Binder mutations at the surface of a PTS sugar transporter subunit IIA

Target, PTS sugar transporter subunit IIA from Planctomycetota (possibly a single domain): MCAEHWYDFPIRQFGSTAESCMPAPMTVTEILDPQCVVVPLVAHTKREAIDALVDALSLTGRISDASAVKKAVWEREQQRSTGIGEGLAIPHGKTAAAHGLCLAVGRLATPIDYDSIDRKPVRLVVLLVSPPERTSDHIQALGRISRLMTNPAFREQVYAAADPLQLLQLFRAAERG

Starting design, a 63-residue minibinder: MESERERRERLEREVREALFMVIFLLRELRSMPGLSREDRERFARENLVPVMREFIEAYRRAQ

Computed backbone of the complex, before any changes:
């Protein structure tokens, strides 16, 4: 949700900042359900990795049709690989089957071929799915994920994460600093 | 302990990582339908500009 309804009448508590209706910055950890952090993620192809992360999202009740989500993400992936280099991929898609921004993260047990821009294998997959009416939030989430991953020390820690809790805590720590 | 060759390779990798991220964000911004001018400006201010700064800083360190 962006500031499209910055004067929302009943949802604004007592209008704590009615004259300044700026949306709070979206954080990755606010939309990342602990059940959607998969370490290790066992997959041998990019399609398997995407499908496995969508299946993890289905457990949250925030998607109504896993097949529709898989289709939307895969169709976007076929347009241009989301393997953006140095071990990271950010598959994403927009579909009415998502009931808000949905994020899943997998640290791959074994790096996989992903047709990345640098032709190196992928070690971490960050899946983002959103409904079509949340386009502004969708691109902001992509931007925030990307910014976190520009830190080389953070990337090294994330690629070495031993379990889901460790990986989740790394994301939480990175957003607090 | 990191050797001089290892240090140079690391710095060059950091430049590539930052450059690829700039390219990715630009491509997503240009290809994303349904964004208002204000959404595009916000995305650029909050995400693209900081990543471009990271690229410039990485480039400077690698010189």
């Amino acid at each position: 949700m962006c500031a499209e309804h910055w004067y929302d009448f009943p949802i604004r508590q007592f209008g704590s900042t009615a004259e300044s209706c700026m949306p709070a910055p979206m954080t990755v950890t606010e939309i990342l359900d602990p059940q959607c952090v998969v370490v290790p993620l066992v997959a041998h192809t990019k399609r398997e990795a995407i499908d496995a992360l969508v299946d993890a999202l289905s457990l949250t009740g925030r998607i109504s049709d896993a097949s529709a989500v898989k289709k939307a993400v895969w169709e976007r992936e076929q347009q241009r690989s989301t393997g953006i280099g140095e071990g990271l991929a950010i598959p994403h898609g927009k579909t009415a089957a998502a009931h808000g921004l949905c994020l899943a993260v997998g640290r791959l047990a074994t790096p996989i071929d992903y047709d990345s821009i640098d032709r190196k294998p992928v070690r971490l997959v960050v899946l983002l799915v959103s409904p079509p009416e949340r386009t502004s939030d969708h691109i902001q989430a992509l931007g925030r994920i990307s910014r976190l991953m520009t830190n080389p020390a953070f990337r090294e820690q994330v690629y070495a994460a031993a379990d889901p809790l460790q990986l989740l805590q790394l994301f939480r720590a990175a957003e607090r600093g | 302990m990191e050797s001089e060759r290892e240090r140079r390779e690391r710095l060059e990798r950091e430049v590539r990582e930052a450059l690829f991220m700039v390219i990715f964000l630009l491509r997503e911004l240009r290809s994303m339908p349904g964004l208002s001018r204000e959404d595009r400006e916000r995305f650029a201010r909050e995400n693209l500009v900081p990543v471009m700064r990271e690229f410039i800083e990485a480039y400077r360190r690698a010189q």

The binder laid two helices, joined by a loop, against the target's helical stretch from Thr135 to Thr150. Its first helix also reached target Ile84, Glu86, Ile90 and His92, with Arg76 and Arg80 nearby. All structures and binding effects described here were computed, and none was measured.

The first design put leucine in place of binder Met21 and glutamine in place of Asn47. Met21 had packed against target Ile84, Ser146, Met149 and Thr150, while Asn47 had hydrogen-bonded to Gln140 and the Arg144 backbone. Together the mutations were expected to enhance affinity, and the design became the current lead. Leu21 rested on Ser146 and Arg147, and Gln47 kept the old hydrogen bonds and added one to Arg147. Glutamine's longer reach may have helped, but neither mutation was tried alone.

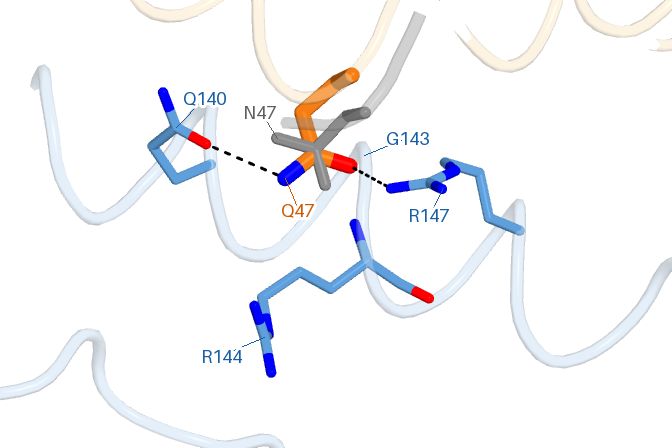
Glutamine (orange) in place of binder Asn47 (gray), with target Gln140, Gly143, Arg144 and Arg147 (blue). These views use one predicted model apiece and draw its polar contacts as dashes; only those that persist from model to model count as bonds in the text.

Tyrosine was then tried in place of binder Phe24, whose ring lay against target Ile84, Ile90 and His92. This was expected to reduce affinity, and phenylalanine stayed. Tyr24 held on to Ile84 alone, suggesting that the added hydroxyl fitted poorly in this largely nonpolar patch.

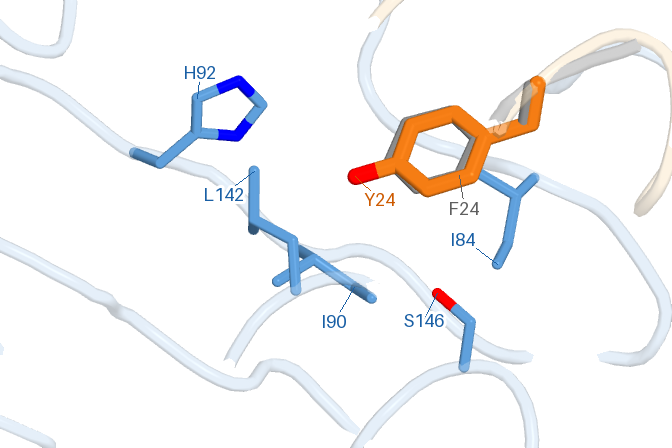
Tyrosine in place of Phe24, with target Ile84, Ile90, His92, Leu142 and Ser146.

Binder Arg27 leaned on target Arg80 despite their shared positive charge. With lysine in its place, affinity was expected to stay about level, so the lead was unchanged. Lys27 still touched Arg80 without the close approach of charges, which had apparently cost little.

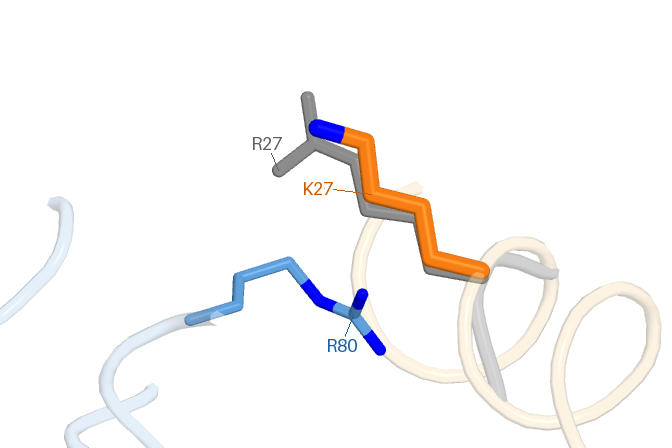
Lysine in place of Arg27, beside target Arg80.

In the binder's loop, arginine went in place of Leu35, which had covered target Thr135, Ser136 and Ile139. A large reduction in affinity was expected, and the mutation was dropped. The binder could not be placed reliably, so no new contacts could be described. Putting a charge where leucine had shielded Ile139 was a plausible cause.

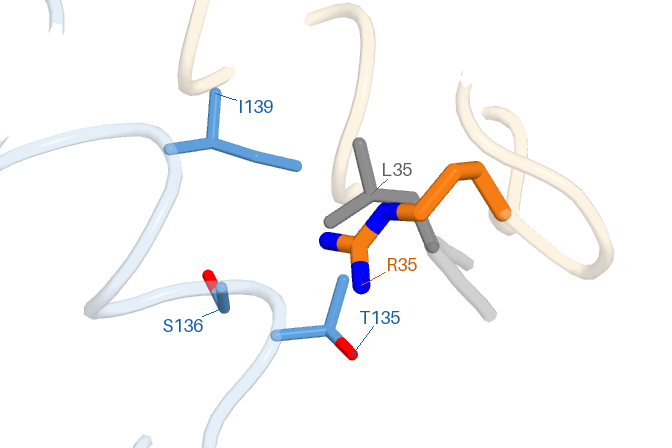
Arginine in place of Leu35, with target Thr135, Ser136 and Ile139.

Next came glutamate in place of binder Gly34, a loop residue that only grazed target Thr135. The mutation was expected to enhance affinity and joined the current lead. Glu34 formed a salt bridge with target Lys94 and a hydrogen bond with Thr135. The benefit could have come from negative charge near the lysine, or from replacing a flexible glycine.

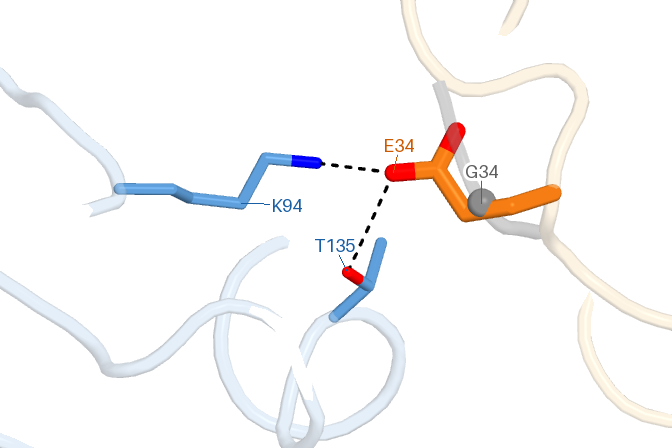
Glutamate in place of Gly34, with target Lys94 and Thr135.

Another design placed proline at binder Arg27, the neighbor of target Arg80. It was expected to reduce affinity sharply and was set aside. Pro27 still touched Arg80, but binder Glu28 lost target Leu142 and Met32 lost His138. Proline lacks a backbone amide hydrogen and probably distorted the first helix, which lysine would not do.

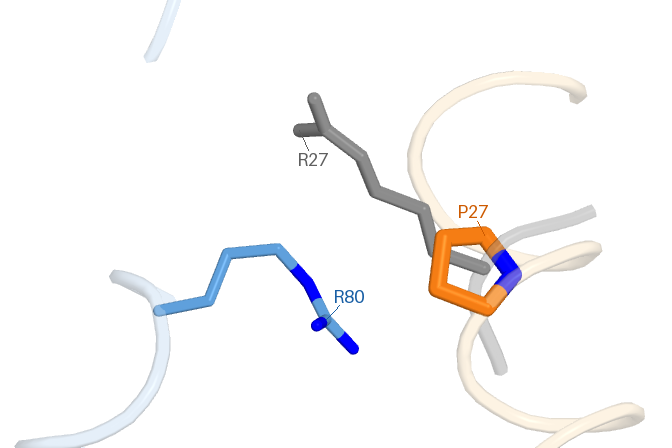
Proline in place of Arg27, beside target Arg80.

Glutamine in place of binder Glu17 was paired with tyrosine in place of Leu29. Glu17 had sat close to the like-charged target Glu86 while forming a salt bridge with Arg155, and Leu29 had touched Ile139. Little change in affinity was expected, and neither mutation was kept. Gln17 remained against Glu86 and Tyr29 against Ile139. Losing both a repulsion and a salt bridge may have balanced out, though the pairing obscured each mutation's effect.

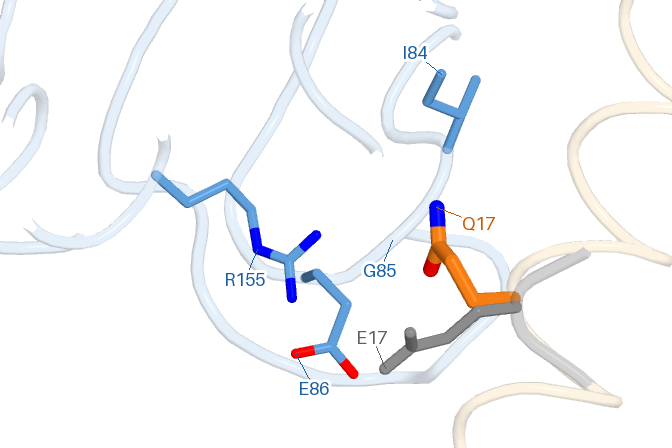
Glutamine in place of Glu17, with target Ile84, Gly85, Glu86 and Arg155.

Binder Phe20 rested on target Ile117 and Asp118. Tyrosine in its place was expected to leave affinity much the same and was not adopted. The ring kept both partners, so this position seemed to have room for a hydroxyl that position 24 lacked.

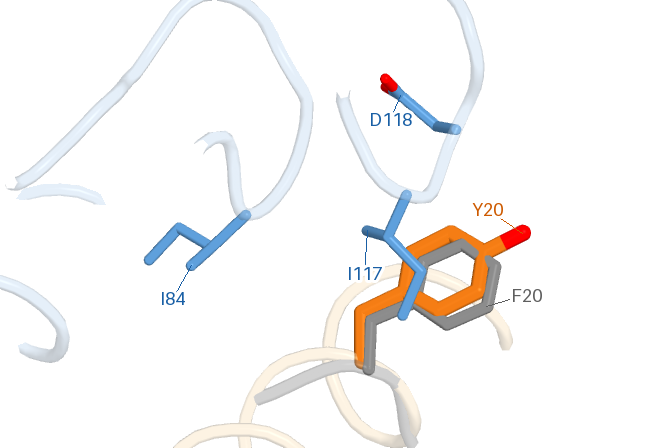
Tyrosine in place of Phe20, with target Ile84, Ile117 and Asp118.

In the binder's second helix, glycine went in place of Pro50, which had lain against target Arg147. Affinity was expected to fall steeply, so proline remained. Gly50 hardly reached Arg147, and the distant Leu35 lost target Ile139. Removing the ring probably both gave up packing and loosened the helix.

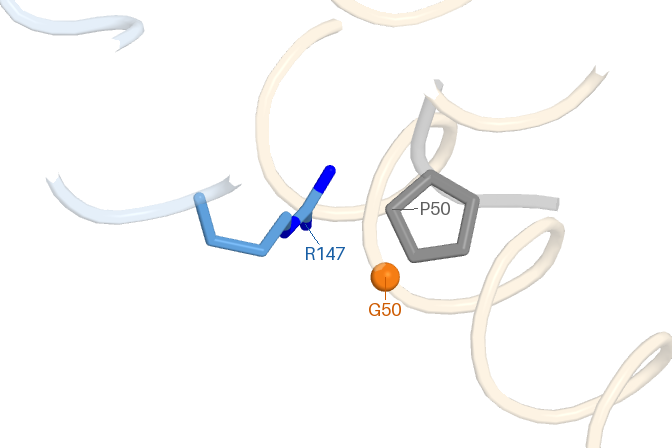
Glycine in place of Pro50, beside target Arg147.

Alanine was tried in place of binder Met32, a loop residue spanning target Thr135, His138 and Ile139. No appreciable effect on affinity was expected, and the lead stood. Ala32 merely brushed Thr135, so the methionine's packing apparently mattered less than its extent suggested.

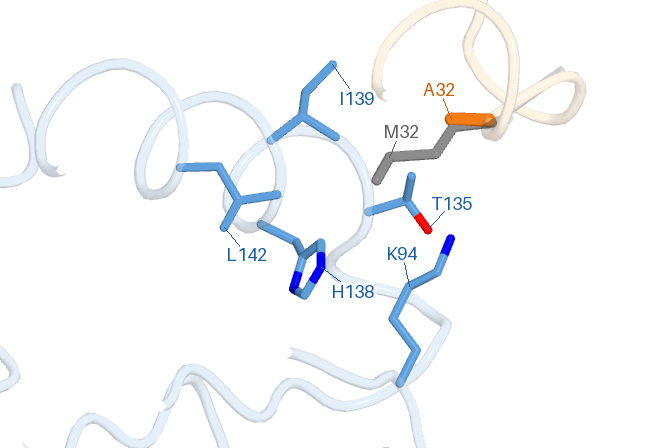
Alanine in place of Met32, with target Lys94, Thr135, His138, Ile139 and Leu142.

The next mutation put tryptophan in place of binder Phe43, which sat against target Ile139 and Gln140. It was expected to reduce affinity greatly and was discarded. Trp43 kept both partners and even hydrogen-bonded to the Ile139 backbone, but binder Asp39 lost its hydrogen bond to Ser136 and Arg42 left Gln140. The larger ring may have crowded its neighbors off the target.

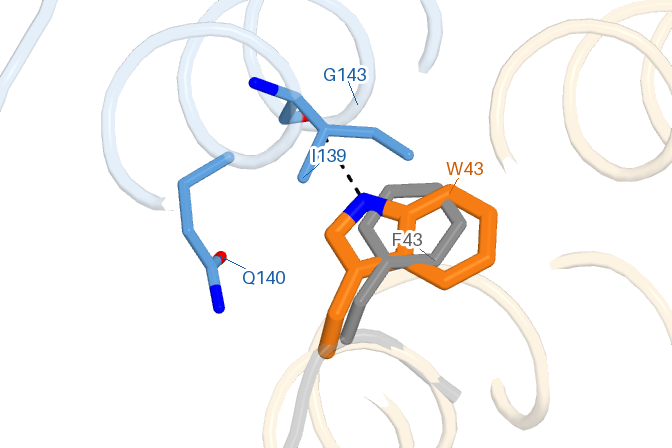
Tryptophan in place of Phe43, with target Ile139, Gln140 and Gly143.

Binder Arg42 also touched target Gln140. With glutamine in its place, expected affinity scarcely moved, and arginine was retained. Gln42 made only a glancing contact, while binder Glu46 gained a hydrogen bond to Gln140 that may have compensated.

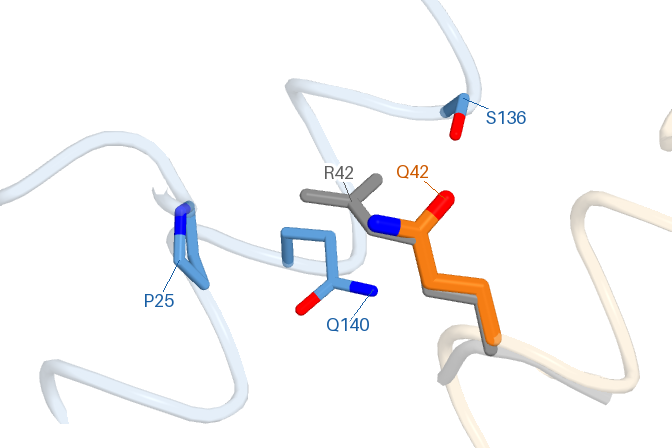
Glutamine in place of Arg42, near target Ser136 and Gln140.

Methionine then went in place of binder Glu17, still near target Glu86 and salt-bridged to Arg155. This design was expected to enhance affinity and became the current lead. Met17 packed against Glu86, Leu88 and Arg155, and binder Arg16 gained a salt bridge with Glu86. Since the design with glutamine had also removed the charge without benefit, nonpolar contact with Leu88 was the likelier explanation.

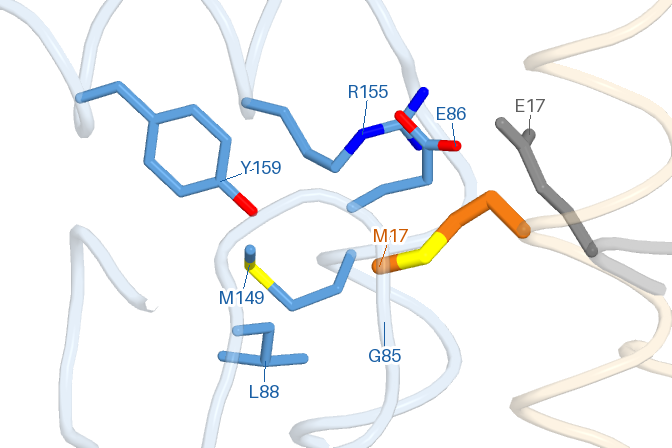
Methionine in place of Glu17, with target Gly85, Glu86, Leu88, Met149, Arg155 and Tyr159.

Isoleucine in place of binder Arg13 came together with asparagine in place of Val51. Arg13 had touched target Glu86, and Val51 had touched Arg147 and Thr150. The pair was expected to have little effect on affinity and was not carried forward. Ile13 stayed on Glu86, while Asn51 hydrogen-bonded to the backbone of Gly143 and Arg147. Those bonds may have been offset by the loss of Thr150 packing and of Arg16's salt bridge.

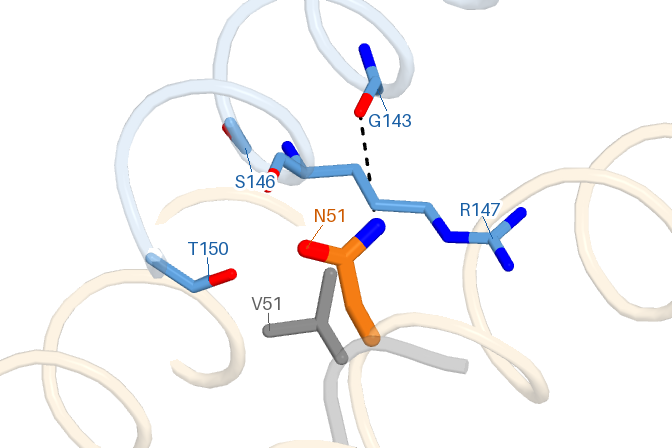
Asparagine in place of Val51, with target Gly143, Ser146, Arg147 and Thr150.

Aspartate was tried in place of binder Glu34, the partner of target Lys94 and Thr135. Affinity was expected to hold roughly steady, and glutamate stayed. The shorter Asp34 made no lasting target contact, so the salt bridge was a doubtful explanation for the earlier gain. Both acids supplied negative charge and a less flexible backbone than glycine, and either property might have sufficed.

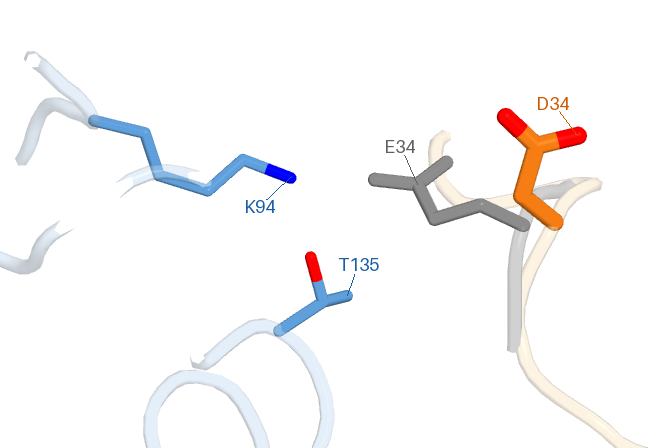
Aspartate in place of Glu34, with target Lys94 and Thr135.

Histidine went in place of binder Gln47, which hydrogen-bonded to target Gln140 and the Arg144 backbone. Comparable affinity was expected, leaving the lead as it was. His47 kept the Gln140 bond and lay along Gly143, Arg144 and Arg147, perhaps making up in packing for the lost backbone bond.

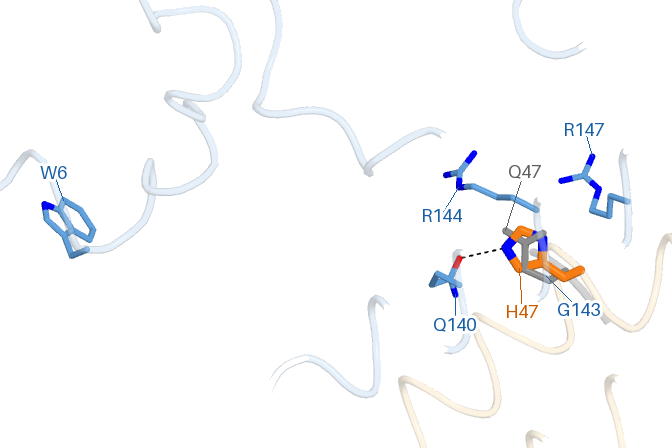
Histidine in place of Gln47, with target Trp6, Gln140, Gly143, Arg144 and Arg147.

The best design overall carried Met17, Leu21, Glu34 and Gln47. Its interface was confidently modelled, and it was expected to have much greater affinity than the starting design.

Final sequence: MESERERRERLEREVRMALFLVIFLLRELRSMPELSREDRERFAREQLVPVMREFIEAYRRAQ

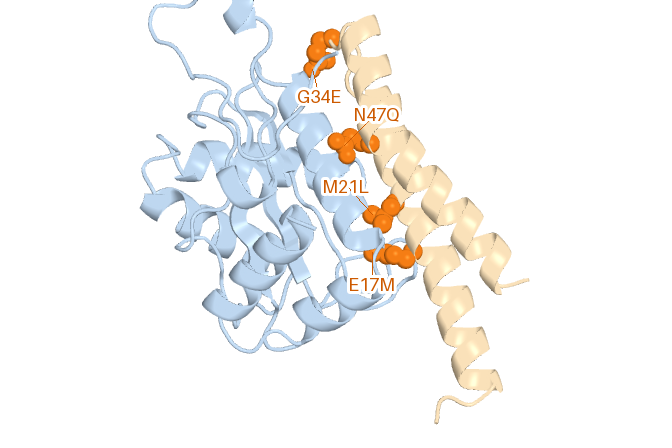
The final complex, with the target pale blue, the binder pale orange and the mutated side chains as orange spheres.

The predictions favored nonpolar binder side chains of the right size: phenylalanine at 24 against target Ile84, Ile90 and His92, leucine at 35 and phenylalanine at 43 around Ile139, methionine at 17 beside Leu88, and proline at 50 against Arg147. They also favored an acid at 34, and glutamine or histidine at 47 for hydrogen bonding to Gln140, although Gln47's gain was never separated from Leu21's. Binder Glu28 engaged target Arg76 and His92 but was not varied. Positions 20, 32 and 42 accepted the replacements tried, as 27 did lysine. The predictions argued against a hydroxyl at 24, arginine at 35, a larger ring at 43, proline at 27 and glycine at 50.